The target is the transcription regulator PadR C-terminal domain-containing protein.

Target sequence: MLLRLRAAAVVGTDGLEADLRRHRELHARQLAEYREIERRDFPPGKDGPEDRLRHLVLRAGIDLETFWTQWLDHALSEFARLPDTARE

Starting antibody Fv, numbered sequentially along each chain: VH: EVQLQQSGAELVKPGASVKLSCTASGFEFTDYDIHWVKQRPEQGLEWIGRIEPYNGDTRYDPKFQGKATITADTSSNSAYLQVSSLTSEDTAVYYCARSIIFIDNLNYWGQGTSVTVSS VL: DIQMTQTTSSLSASLGDRVTISCRASQDIRLNLNWYQQKPDGTVKLLIYYSYMLRSGVPSRFSGSGSGTDYSLTISNLEQEDVATYFCQQDFSYPLTFGGGTKLEIK

The predicted pose of the binder on its target:
Amino acid sequence: MLLRLRAAAVVGTDGLEADLRRHRELHARQLAEYREIERRDFPPGKDGPEDRLRHLVLRAGIDLETFWTQWLDHALSEFARLPDTARE
Amino acid sequence: EVQLQQSGAELVKPGASVKLSCTASGFEFTDYDIHWVKQRPEQGLEWIGRIEPYNGDTRYDPKFQGKATITADTSSNSAYLQVSSLTSEDTAVYYCARSIIFIDNLNYWGQGTSVTVSS
Amino acid sequence: DIQMTQTTSSLSASLGDRVTISCRASQDIRLNLNWYQQKPDGTVKLLIYYSYMLRSGVPSRFSGSGSGTDYSLTISNLEQEDVATYFCQQDFSYPLTFGGGTKLEIK
């Protein structure tokens, strides 16, 4: 993804918007699934040692997917602001 | 650029209904949820509800269930808020805002529509 | 419903100051906390999402922190353009709820 964005000024942007949308959707869906798992499996007060370690791993996934979803949304906004010649 | 353009100010009588519009541009309308937020004078923000334009699904704050109706028209890239049985409590600025699907931070807001309910 | 409380409704500070605005949730919201700026003309913008993530295009003098029930927005090197009302909002569960707002003025 990032390599393709970096190359876009040279080889053009054909299909790039569709790829950005697809990746944003995948990350947003994964984030929604992780948040549901958090509500279901880690309710407040569930603090056993194994629960804390499992929750820590889940939290890393939530943080990562939150970042990518928002970054891809920003990237799509920047793509939409490109001049027509840059998008050809 | 991402824009949410809202309809103009409304002066309406008690007991009537009002329908506000929010027209989206600069993004794929069906990739996002559209939310409505109320702000009474000198007061904070109240979430009314949201719609998923893709499938028409809505969610409301229970306080607004039956009072507010949110709809969308994907052919015009527009969302609508209808507020019925108007009283002085409905005098407010009404904002539309968008969020990415599955996420509920409101990353772009319209300019707001002022509704004044007076006899 | 999750109640969001901003106990400070109004704040005065000087240019260049560092200010902190607090927000408390009635239950653990797991970092699902957003900050908005409403300018005097009514314009509303998202500043911070997920407690600490700065939205692209927002000046780096804005930062967010907190977890569980207690969250903060910090503005360093206060500028004239920062005159606004700041709202927190939780997106952990429906209905979405906002804090009462903190109005920031420059003296």

All structures and outcomes here come from computation, and none is a laboratory measurement.

## Variant 1

Heavy D31E in CDR-H1 joins light Y49L/Y52R/F92W, in the framework, CDR-L2 and CDR-L3 respectively. The starting design has no reliable pose, so the old contacts are unknown.

The variant is predicted to bind more tightly and becomes the reference. Heavy Glu31 forms salt bridges with target Arg21 and Arg24, and light Arg52 forms one with target Asp63. Light Leu49 rests on target Gln70, while light Trp92 lies against target Glu38 and Arg39, with a backbone hydrogen bond to the latter. Matched charges and a broad aromatic surface probably help together.

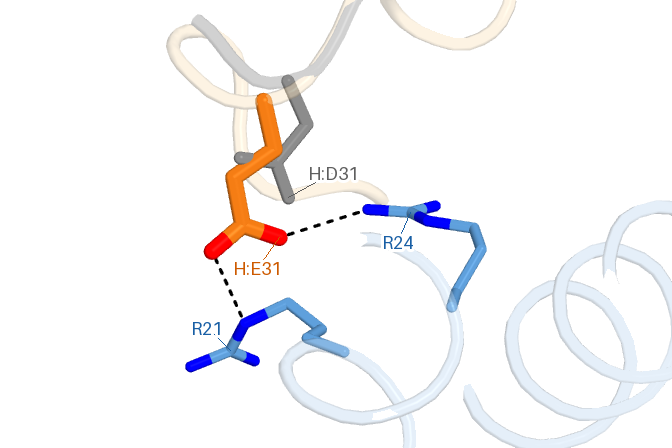
Heavy D31E near target Arg21 and Arg24, with the old side chain gray, the new one orange and target residues blue. In every panel, a dashed line is a polar contact in that particular model; the discussion ignores those that don't recur across predictions.

## Variant 2

The changes are heavy Y108G and light L49F. Heavy Tyr108, in CDR-H3, hydrogen-bonds to target Ser77, and light Leu49 touches target Gln70.

Predicted binding is reduced, and the reference stays. No dependable pose emerges. Glycine gives up the side chain and may loosen the loop, but the bulkier phenylalanine could also contribute.

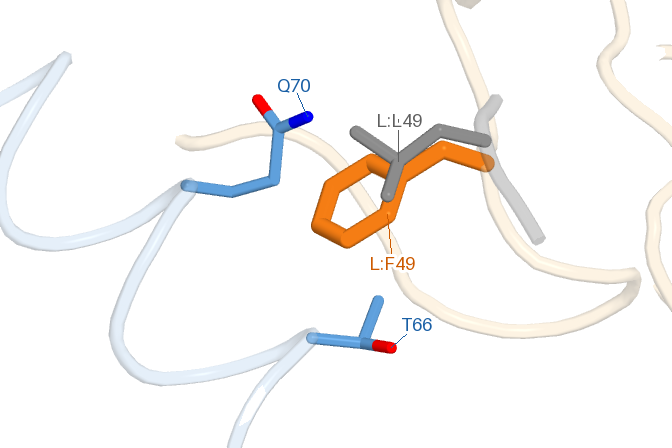
Light L49F near target Thr66 and Gln70.

## Variant 3

Heavy F102I comes with light R30H/R52K/D91W. Heavy Phe102, in CDR-H3, covers target Ala28, Arg29 and Ala32. Light Arg30, in CDR-L1, touches target Glu38 and bonds to the Phe42 backbone, close to the like-charged Arg59. Light Arg52 pairs with target Asp63, and light Asp91 makes a backbone hydrogen bond to target Arg35.

This set is expected to reduce affinity sharply and is dropped. The model cannot place the antibody reliably, and with four contacts disturbed, no single cause stands out.

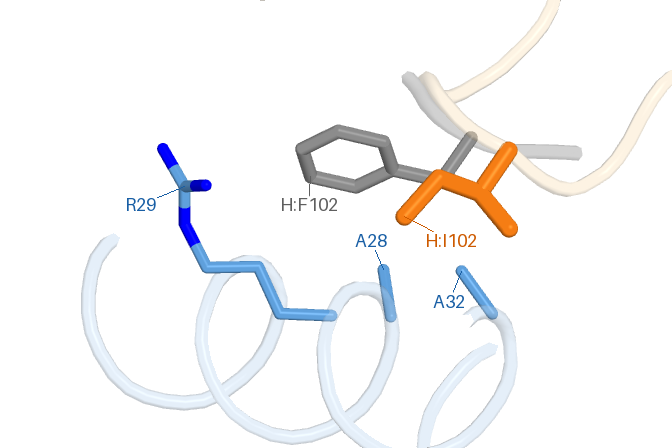
Heavy F102I, overlaid on the reference pose, near target Ala28, Arg29 and Ala32.

## Variant 4

Heavy R98T and light S56Q alter CDR-H3 and CDR-L2. Heavy Arg98 has a salt bridge to target Asp73, and light Ser56 sits against target His74.

The pair is predicted to be very harmful and is discarded. The pose becomes uncertain. Threonine is short and neutral, so losing the salt bridge is a plausible cause, though it is not tested alone.

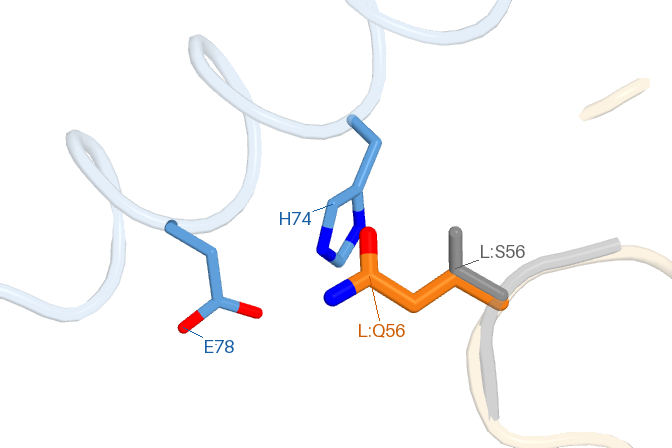
Light S56Q, overlaid on the reference pose, near target His74 and Glu78.

## Variant 5

Heavy E52R, in CDR-H2, accompanies light S56L. Heavy Glu52 has no consistent target contact, while light Ser56 touches target His74.

Predicted binding is improved, making this the new reference. Light Leu56 spreads across target Gln70, Trp71 and His74 and adds a backbone hydrogen bond to Gln70. Heavy Arg52 makes no lasting contact, so leucine's larger nonpolar surface is the likelier explanation. Elsewhere, light Asp28, Arg30 and Asn32 gain contacts with target Pro44, Asp47 and Glu38 respectively, while light Leu49 leaves target Gln70.

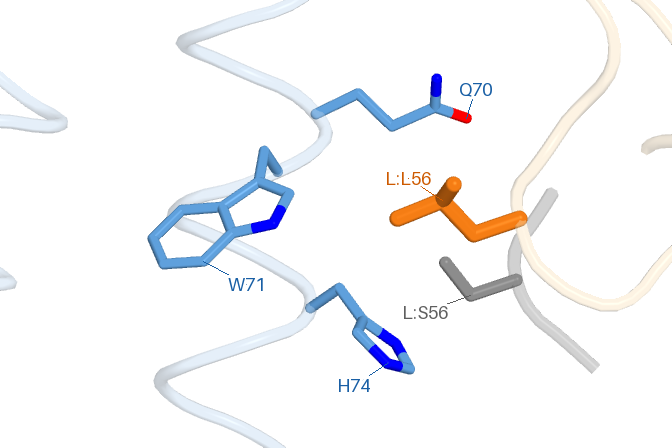
Light S56L near target Gln70, Trp71 and His74.

## Variant 6

Heavy E31F/R98K replaces two charged residues. Heavy Glu31 pairs with target Arg21 and Arg24, and heavy Arg98 with target Asp73.

The variant is predicted to bind more weakly and is not kept. Heavy Phe31 leans on target Arg24 and Glu25 but cannot form salt bridges. Heavy Lys98 only grazes target Asp73, which also loses its hydrogen bond from heavy Asn107. Lysine keeps the charge but apparently lacks the reach or geometry of arginine's guanidinium group.

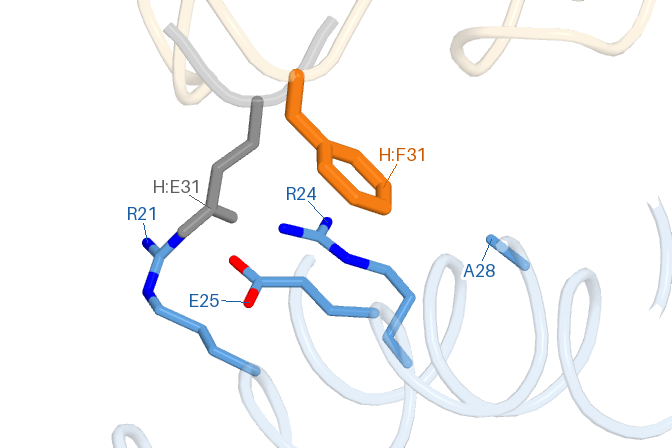
Heavy E31F near target Arg21, Arg24, Glu25 and Ala28.

## Variant 7

Heavy Y32N is combined with light L49T. Heavy Tyr32 lies against target Arg24 and hydrogen-bonds to it and to Asp73. Light Leu49 now rests on target Thr66.

The changes are expected to enhance affinity, and the variant becomes the reference. Heavy Asn32 keeps the bond to target Arg24, while light Thr49 only brushes the target. Heavy Glu1 gains contacts with target Ala80 and Arg81, and heavy Val2 with target Ser77. However, heavy Glu31 loses its salt bridge to target Arg24, and light Leu56 leaves target Gln70. The local contacts do not explain the gain, though smaller side chains may let the antibody settle differently.

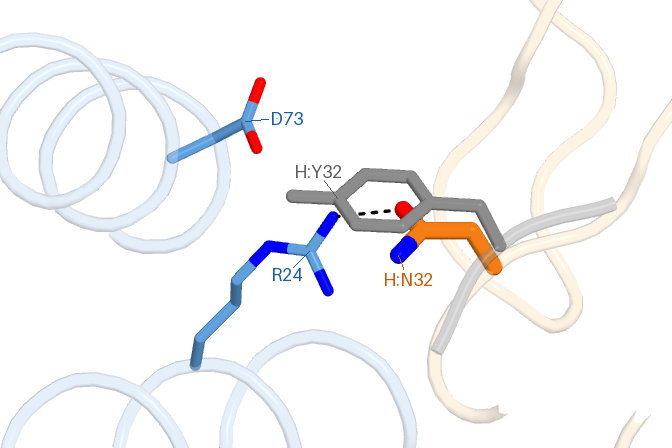
Heavy Y32N near target Arg24 and Asp73.

## Variant 8

Heavy F102S joins light R30S/Y50K/L56I. Heavy Phe102 covers target Arg29 and Ala32. Light Arg30 bonds to the backbone of target Phe42, Pro43 and Lys46, pairs with Asp47 and touches His55. Light Tyr50, in CDR-L2, bonds to target Glu38 and rests on Ile62, and light Leu56 meets target Trp71 and His74.

Predicted binding is greatly reduced, so the reference stands. Light Ser30 and Lys50 make only marginal contact. Heavy Ser102 keeps target Ala32 and gains a backbone bond to Arg35, while light Ile56 retains both of leucine's partners. Losing two rings and the arginine's network probably outweighs the small gains.

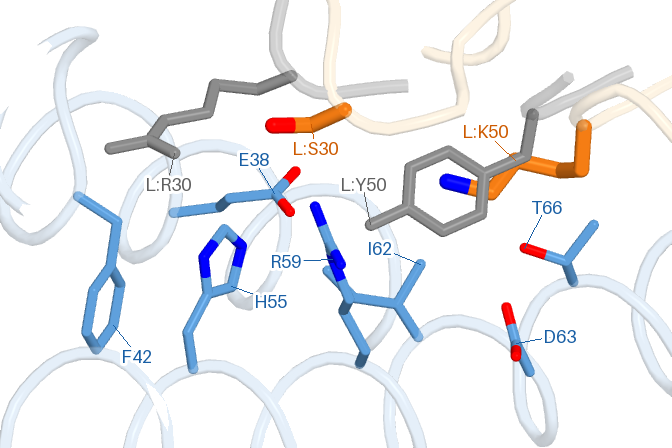
Light R30S/Y50K near target Glu38, Phe42, His55, Arg59, Ile62, Asp63 and Thr66.

## Variant 9

Heavy I100Q/F102I reworks CDR-H3. Heavy Ile100 nestles among target Arg24, Thr69 and Asp73, and heavy Phe102 lies over target Arg29 and Ala32.

The pair is predicted to impair binding severely and is dropped. Heavy Gln100 scarcely engages the target, heavy Ile102 shifts to target Ala32 and Glu36, and heavy Glu1 and Val2 lose their contacts. A flexible, polar glutamine likely fills the space less well than compact isoleucine, and the missing ring may add to the cost.

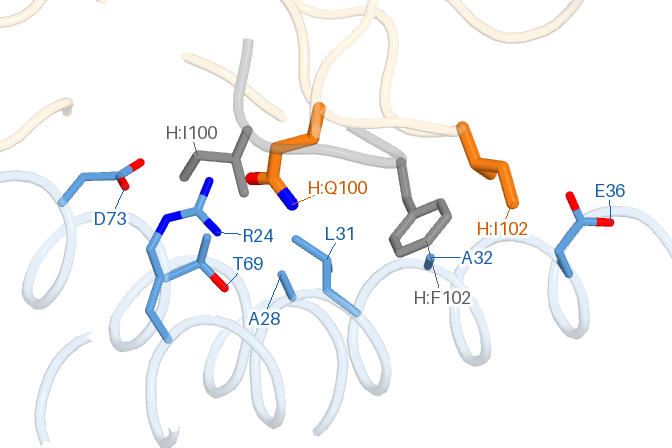
Heavy I100Q/F102I near target Arg24, Ala28, Leu31, Ala32, Glu36, Thr69 and Asp73.

## Variant 10

Heavy E31V is paired with light R52S/L56I. Heavy Glu31 has a salt bridge to target Arg21 and a backbone bond to Arg24, near the like-charged Glu25. Light Arg52 pairs with target Asp63 close to Arg59, and light Leu56 touches target Trp71 and His74.

This variant is predicted to bind far more weakly and is set aside. Heavy Val31 makes only glancing contact, light Ser52 makes no steady one, and light Ile56 keeps just target His74. Two lost salt bridges probably cost more than is gained by removing the like-charge neighbors.

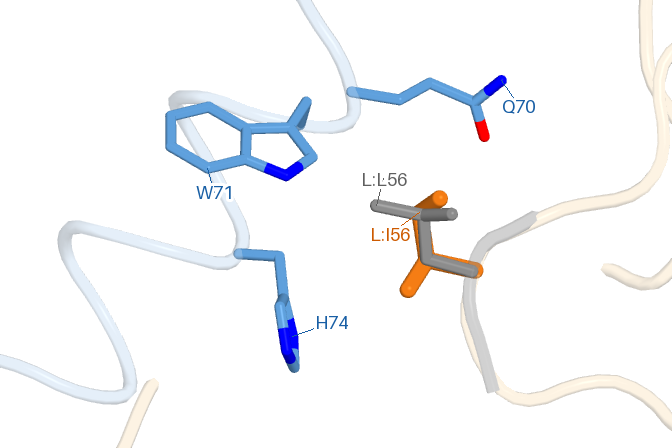
Light L56I near target Gln70, Trp71 and His74.

## Variant 11

Heavy E31L/F102L puts leucine at two contacts: the salt bridge from heavy Glu31 to target Arg21, and the ring of heavy Phe102 over target Arg29 and Ala32.

A large drop in affinity is expected, and the reference stays. No reliable pose is found. Leucine offers neither a negative charge nor a flat aromatic face, and either loss may matter.

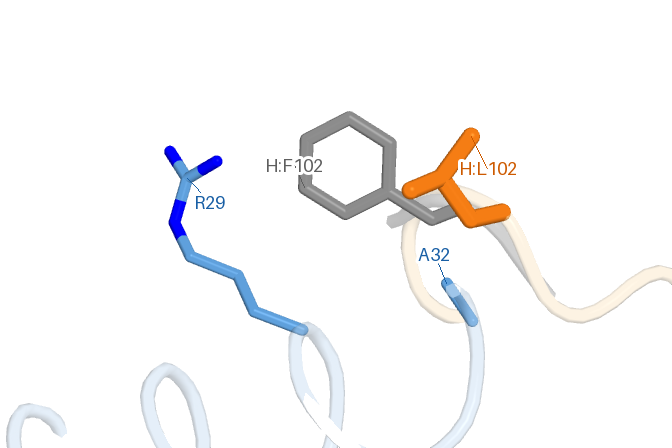
Heavy F102L, overlaid on the reference pose, near target Arg29 and Ala32.

## Variant 12

The changes are heavy Y108R and light L31I. Heavy Tyr108 now only skims target Asp73 and Ser77, and light Leu31, in CDR-L1, rests on target Arg59.

Together they are predicted to be very harmful, and neither is kept. Both new side chains make faint contact, and heavy Glu1 and Val2 lose their hold. Salt bridges do appear from heavy Glu31 to target Arg24 and from light Arg55 to target Asp73, so the contacts do not readily explain so large a loss.

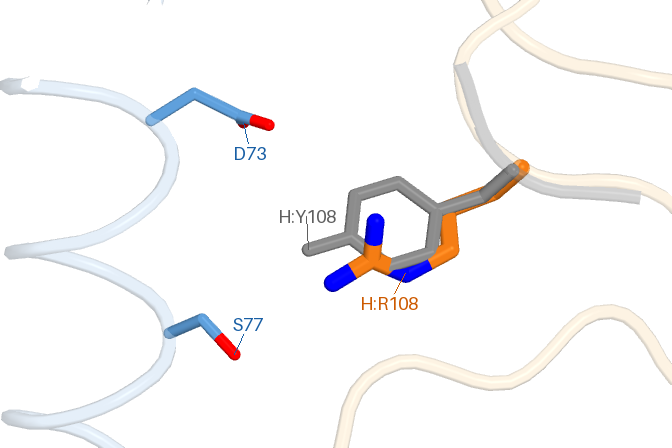
Heavy Y108R near target Asp73 and Ser77.

## Variant 13

Heavy I100S/Y108S comes with light R30Y. Heavy Ile100 sits among target Arg24, Thr69 and Asp73, and heavy Tyr108 grazes target Asp73 and Ser77. Light Arg30 grips the target loop from Phe42 to Asp47 and touches His55.

Predicted binding is strongly reduced, and the variant is dropped. Its pose is uncertain. Two small serines may strip packing and support from CDR-H3, while the tyrosine's effect cannot be separated.

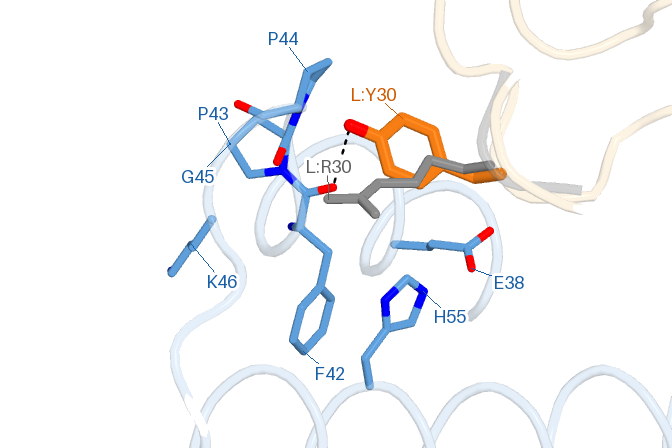
Light R30Y near target Glu38, Phe42 through Lys46, and His55.

## Variant 14

Heavy E31D and light T49Y restore two starting residues. Heavy Glu31 engages target Arg21 and Arg24, while light Thr49 lightly brushes target Arg35, Thr66 and Gln70.

The variant is predicted to bind more weakly, leaving the reference in place. Heavy Asp31 keeps the salt bridge and backbone bond but packs less against target Arg21. Light Tyr49 presses on target Thr66 and Gln70, and light Arg30 loses target Lys46 and Asp47. A ring at light 49 may displace neighboring contacts, which would also fit variant 2.

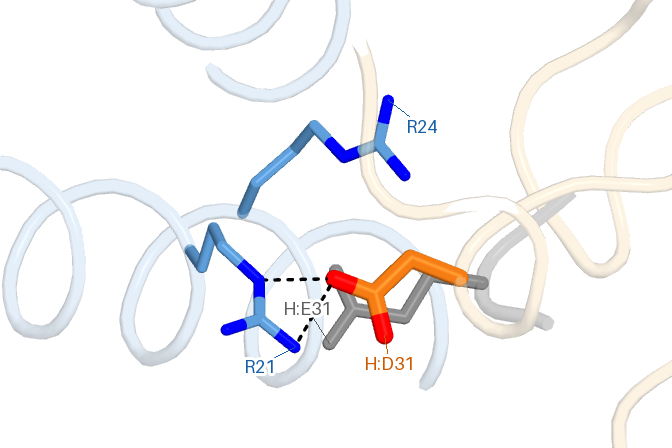
Heavy E31D near target Arg21 and Arg24.

## Variant 15

Heavy G26D/E31V is combined with light L54N. Heavy Gly26, in CDR-H1, grazes target Ala80, and light Leu54, in CDR-L2, grazes target Gln70. Heavy Glu31 pairs with target Arg21.

This combination is expected to reduce affinity greatly and is discarded. All three new residues remain at the fringe of contact, and heavy Asn32 loses its bond to target Arg24. The missing negative charge at heavy 31 is a likely contributor, as in variants 6, 10 and 11.

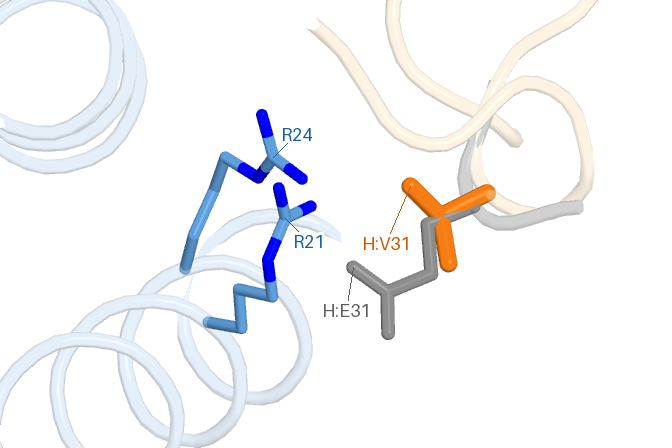
Heavy E31V near target Arg21 and Arg24.

## Variant 16

Light Y50T/R55L alters CDR-L2. Light Tyr50 bonds to target Glu38 and lies against Ile62, while light Arg55 has only slight contact with target Gln70.

The pair is predicted to impair binding heavily, so the reference holds. The model finds no dependable pose. Threonine is probably too short to replace tyrosine's ring, although light Arg55 may matter indirectly.

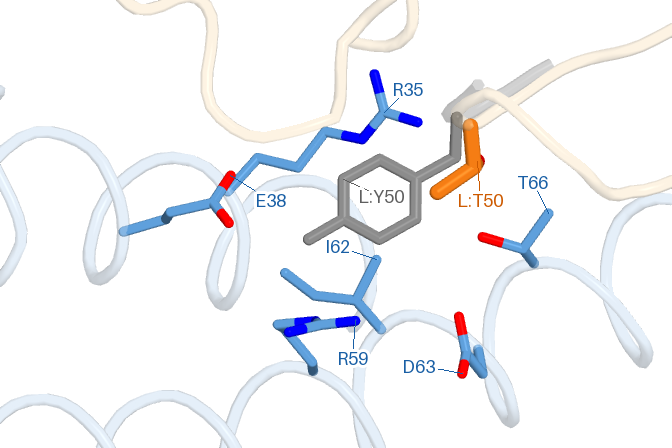
Light Y50T, overlaid on the reference pose, near target Arg35, Glu38, Arg59, Ile62, Asp63 and Thr66.

## Variant 17

Heavy Y54G joins light R30Y/T49L. Heavy Tyr54, in CDR-H2, has no consistent contact. Light Arg30 holds the target's Phe42 to Asp47 loop and His55, and light Thr49 brushes target Arg35, Thr66 and Gln70.

These changes are predicted to improve binding and give the new reference. Light Tyr30 lies against target Glu38 and His55 and keeps the bond to the Phe42 backbone. Light Leu49 meets target Gln70, heavy Phe102 regains target Ala28, and heavy Gly54 stays out of contact. Added packing may offset the lost polar contacts, including bonds from light Asn32 and Tyr50 to target Glu38. Light R30Y also appears in variant 13, which points to the heavy-chain serines as the likelier problem there.

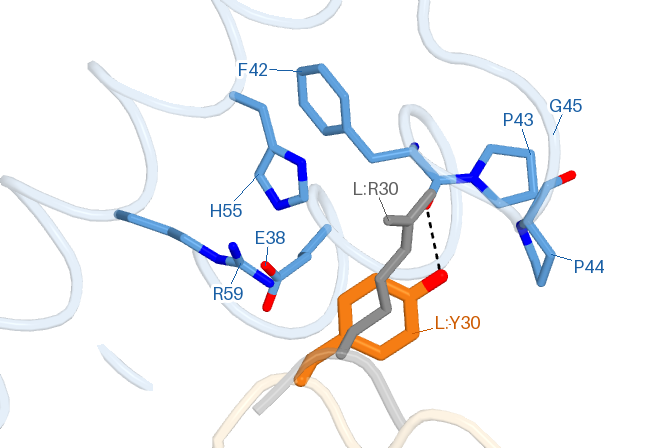
Light R30Y near target Glu38, Phe42 through Gly45, His55 and Arg59.

## Variant 18

Heavy G26A/F102Q/I103L comes with light R55K. Heavy Phe102 covers target Ala28, Arg29 and Ala32, and heavy Ile103 touches target Leu31. Heavy Gly26 and light Arg55 only skim target Ala80 and Gln70 respectively.

The variant is predicted to bind much more weakly and is not kept. No reliable pose remains. Losing the ring at heavy 102 is a likely cause, though three other changes accompany it.

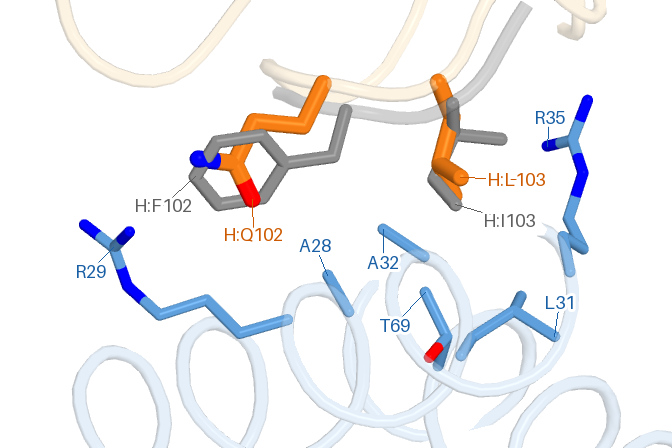
Heavy F102Q/I103L, overlaid on the reference pose, near target Ala28, Arg29, Leu31, Ala32, Arg35 and Thr69.

## Final design

Variant 17 is the best overall, with a confidently modelled interface and far tighter predicted binding than the start. It carries heavy D31E/Y32N/E52R/Y54G and light R30Y/Y49L/Y52R/S56L/F92W.

Final sequence: VH: EVQLQQSGAELVKPGASVKLSCTASGFEFTENDIHWVKQRPEQGLEWIGRIRPGNGDTRYDPKFQGKATITADTSSNSAYLQVSSLTSEDTAVYYCARSIIFIDNLNYWGQGTSVTVSS VL: DIQMTQTTSSLSASLGDRVTISCRASQDIYLNLNWYQQKPDGTVKLLILYSRMLRLGVPSRFSGSGSGTDYSLTISNLEQEDVATYFCQQDWSYPLTFGGGTKLEIK

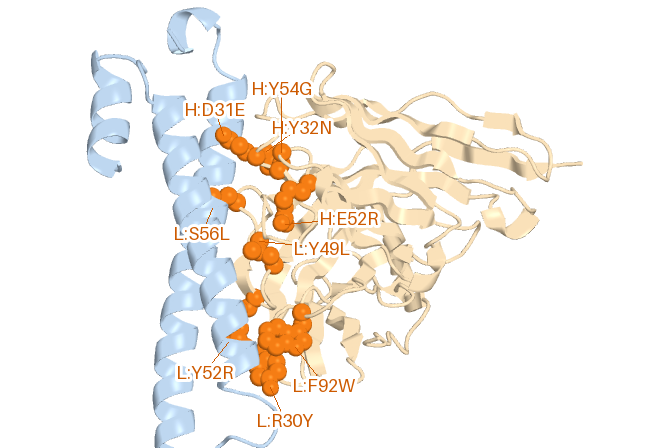
The final complex, with the target pale blue, the antibody pale orange and side chains that differ from the start as orange spheres.

## What the target wants

Every variant combines changes, so preferences at single positions are inferences.

On the heavy chain, the predictions favor glutamate at 31 facing target Arg21, a hydrogen-bonding residue at 32 facing target Arg24, and Arg98 and Asn107 meeting target Asp73. CDR-H3 supplies nonpolar packing: Ile100 against target Arg24, Thr69 and Asp73, Phe102 over target Ala28, Arg29 and Ala32, and Ile103 on target Leu31.

On the light chain, they favor large side chains around target Glu38: tyrosine or arginine at 30, which can reach the Phe42 backbone, and tryptophan at 92. Light Asn32 and Asp91 offer polar partners to target Arg35. Light Leu49, Tyr50, Met53 and Leu56 cover the helical face from target Ile62 to His74, and threonine also suits light 49. Light Arg52 is retained, although its salt bridge to target Asp63 is not evident in the final model.

The predictions disfavor neutral residues at heavy 31, polar ones at heavy 100, rings at light 49, and replacing heavy Arg98, Phe102, Tyr108 or light Tyr50. Even conservative changes such as heavy R98K and light L56I occur only in variants with weaker predicted binding, which suggests that this target needs the right shape as well as the right charge.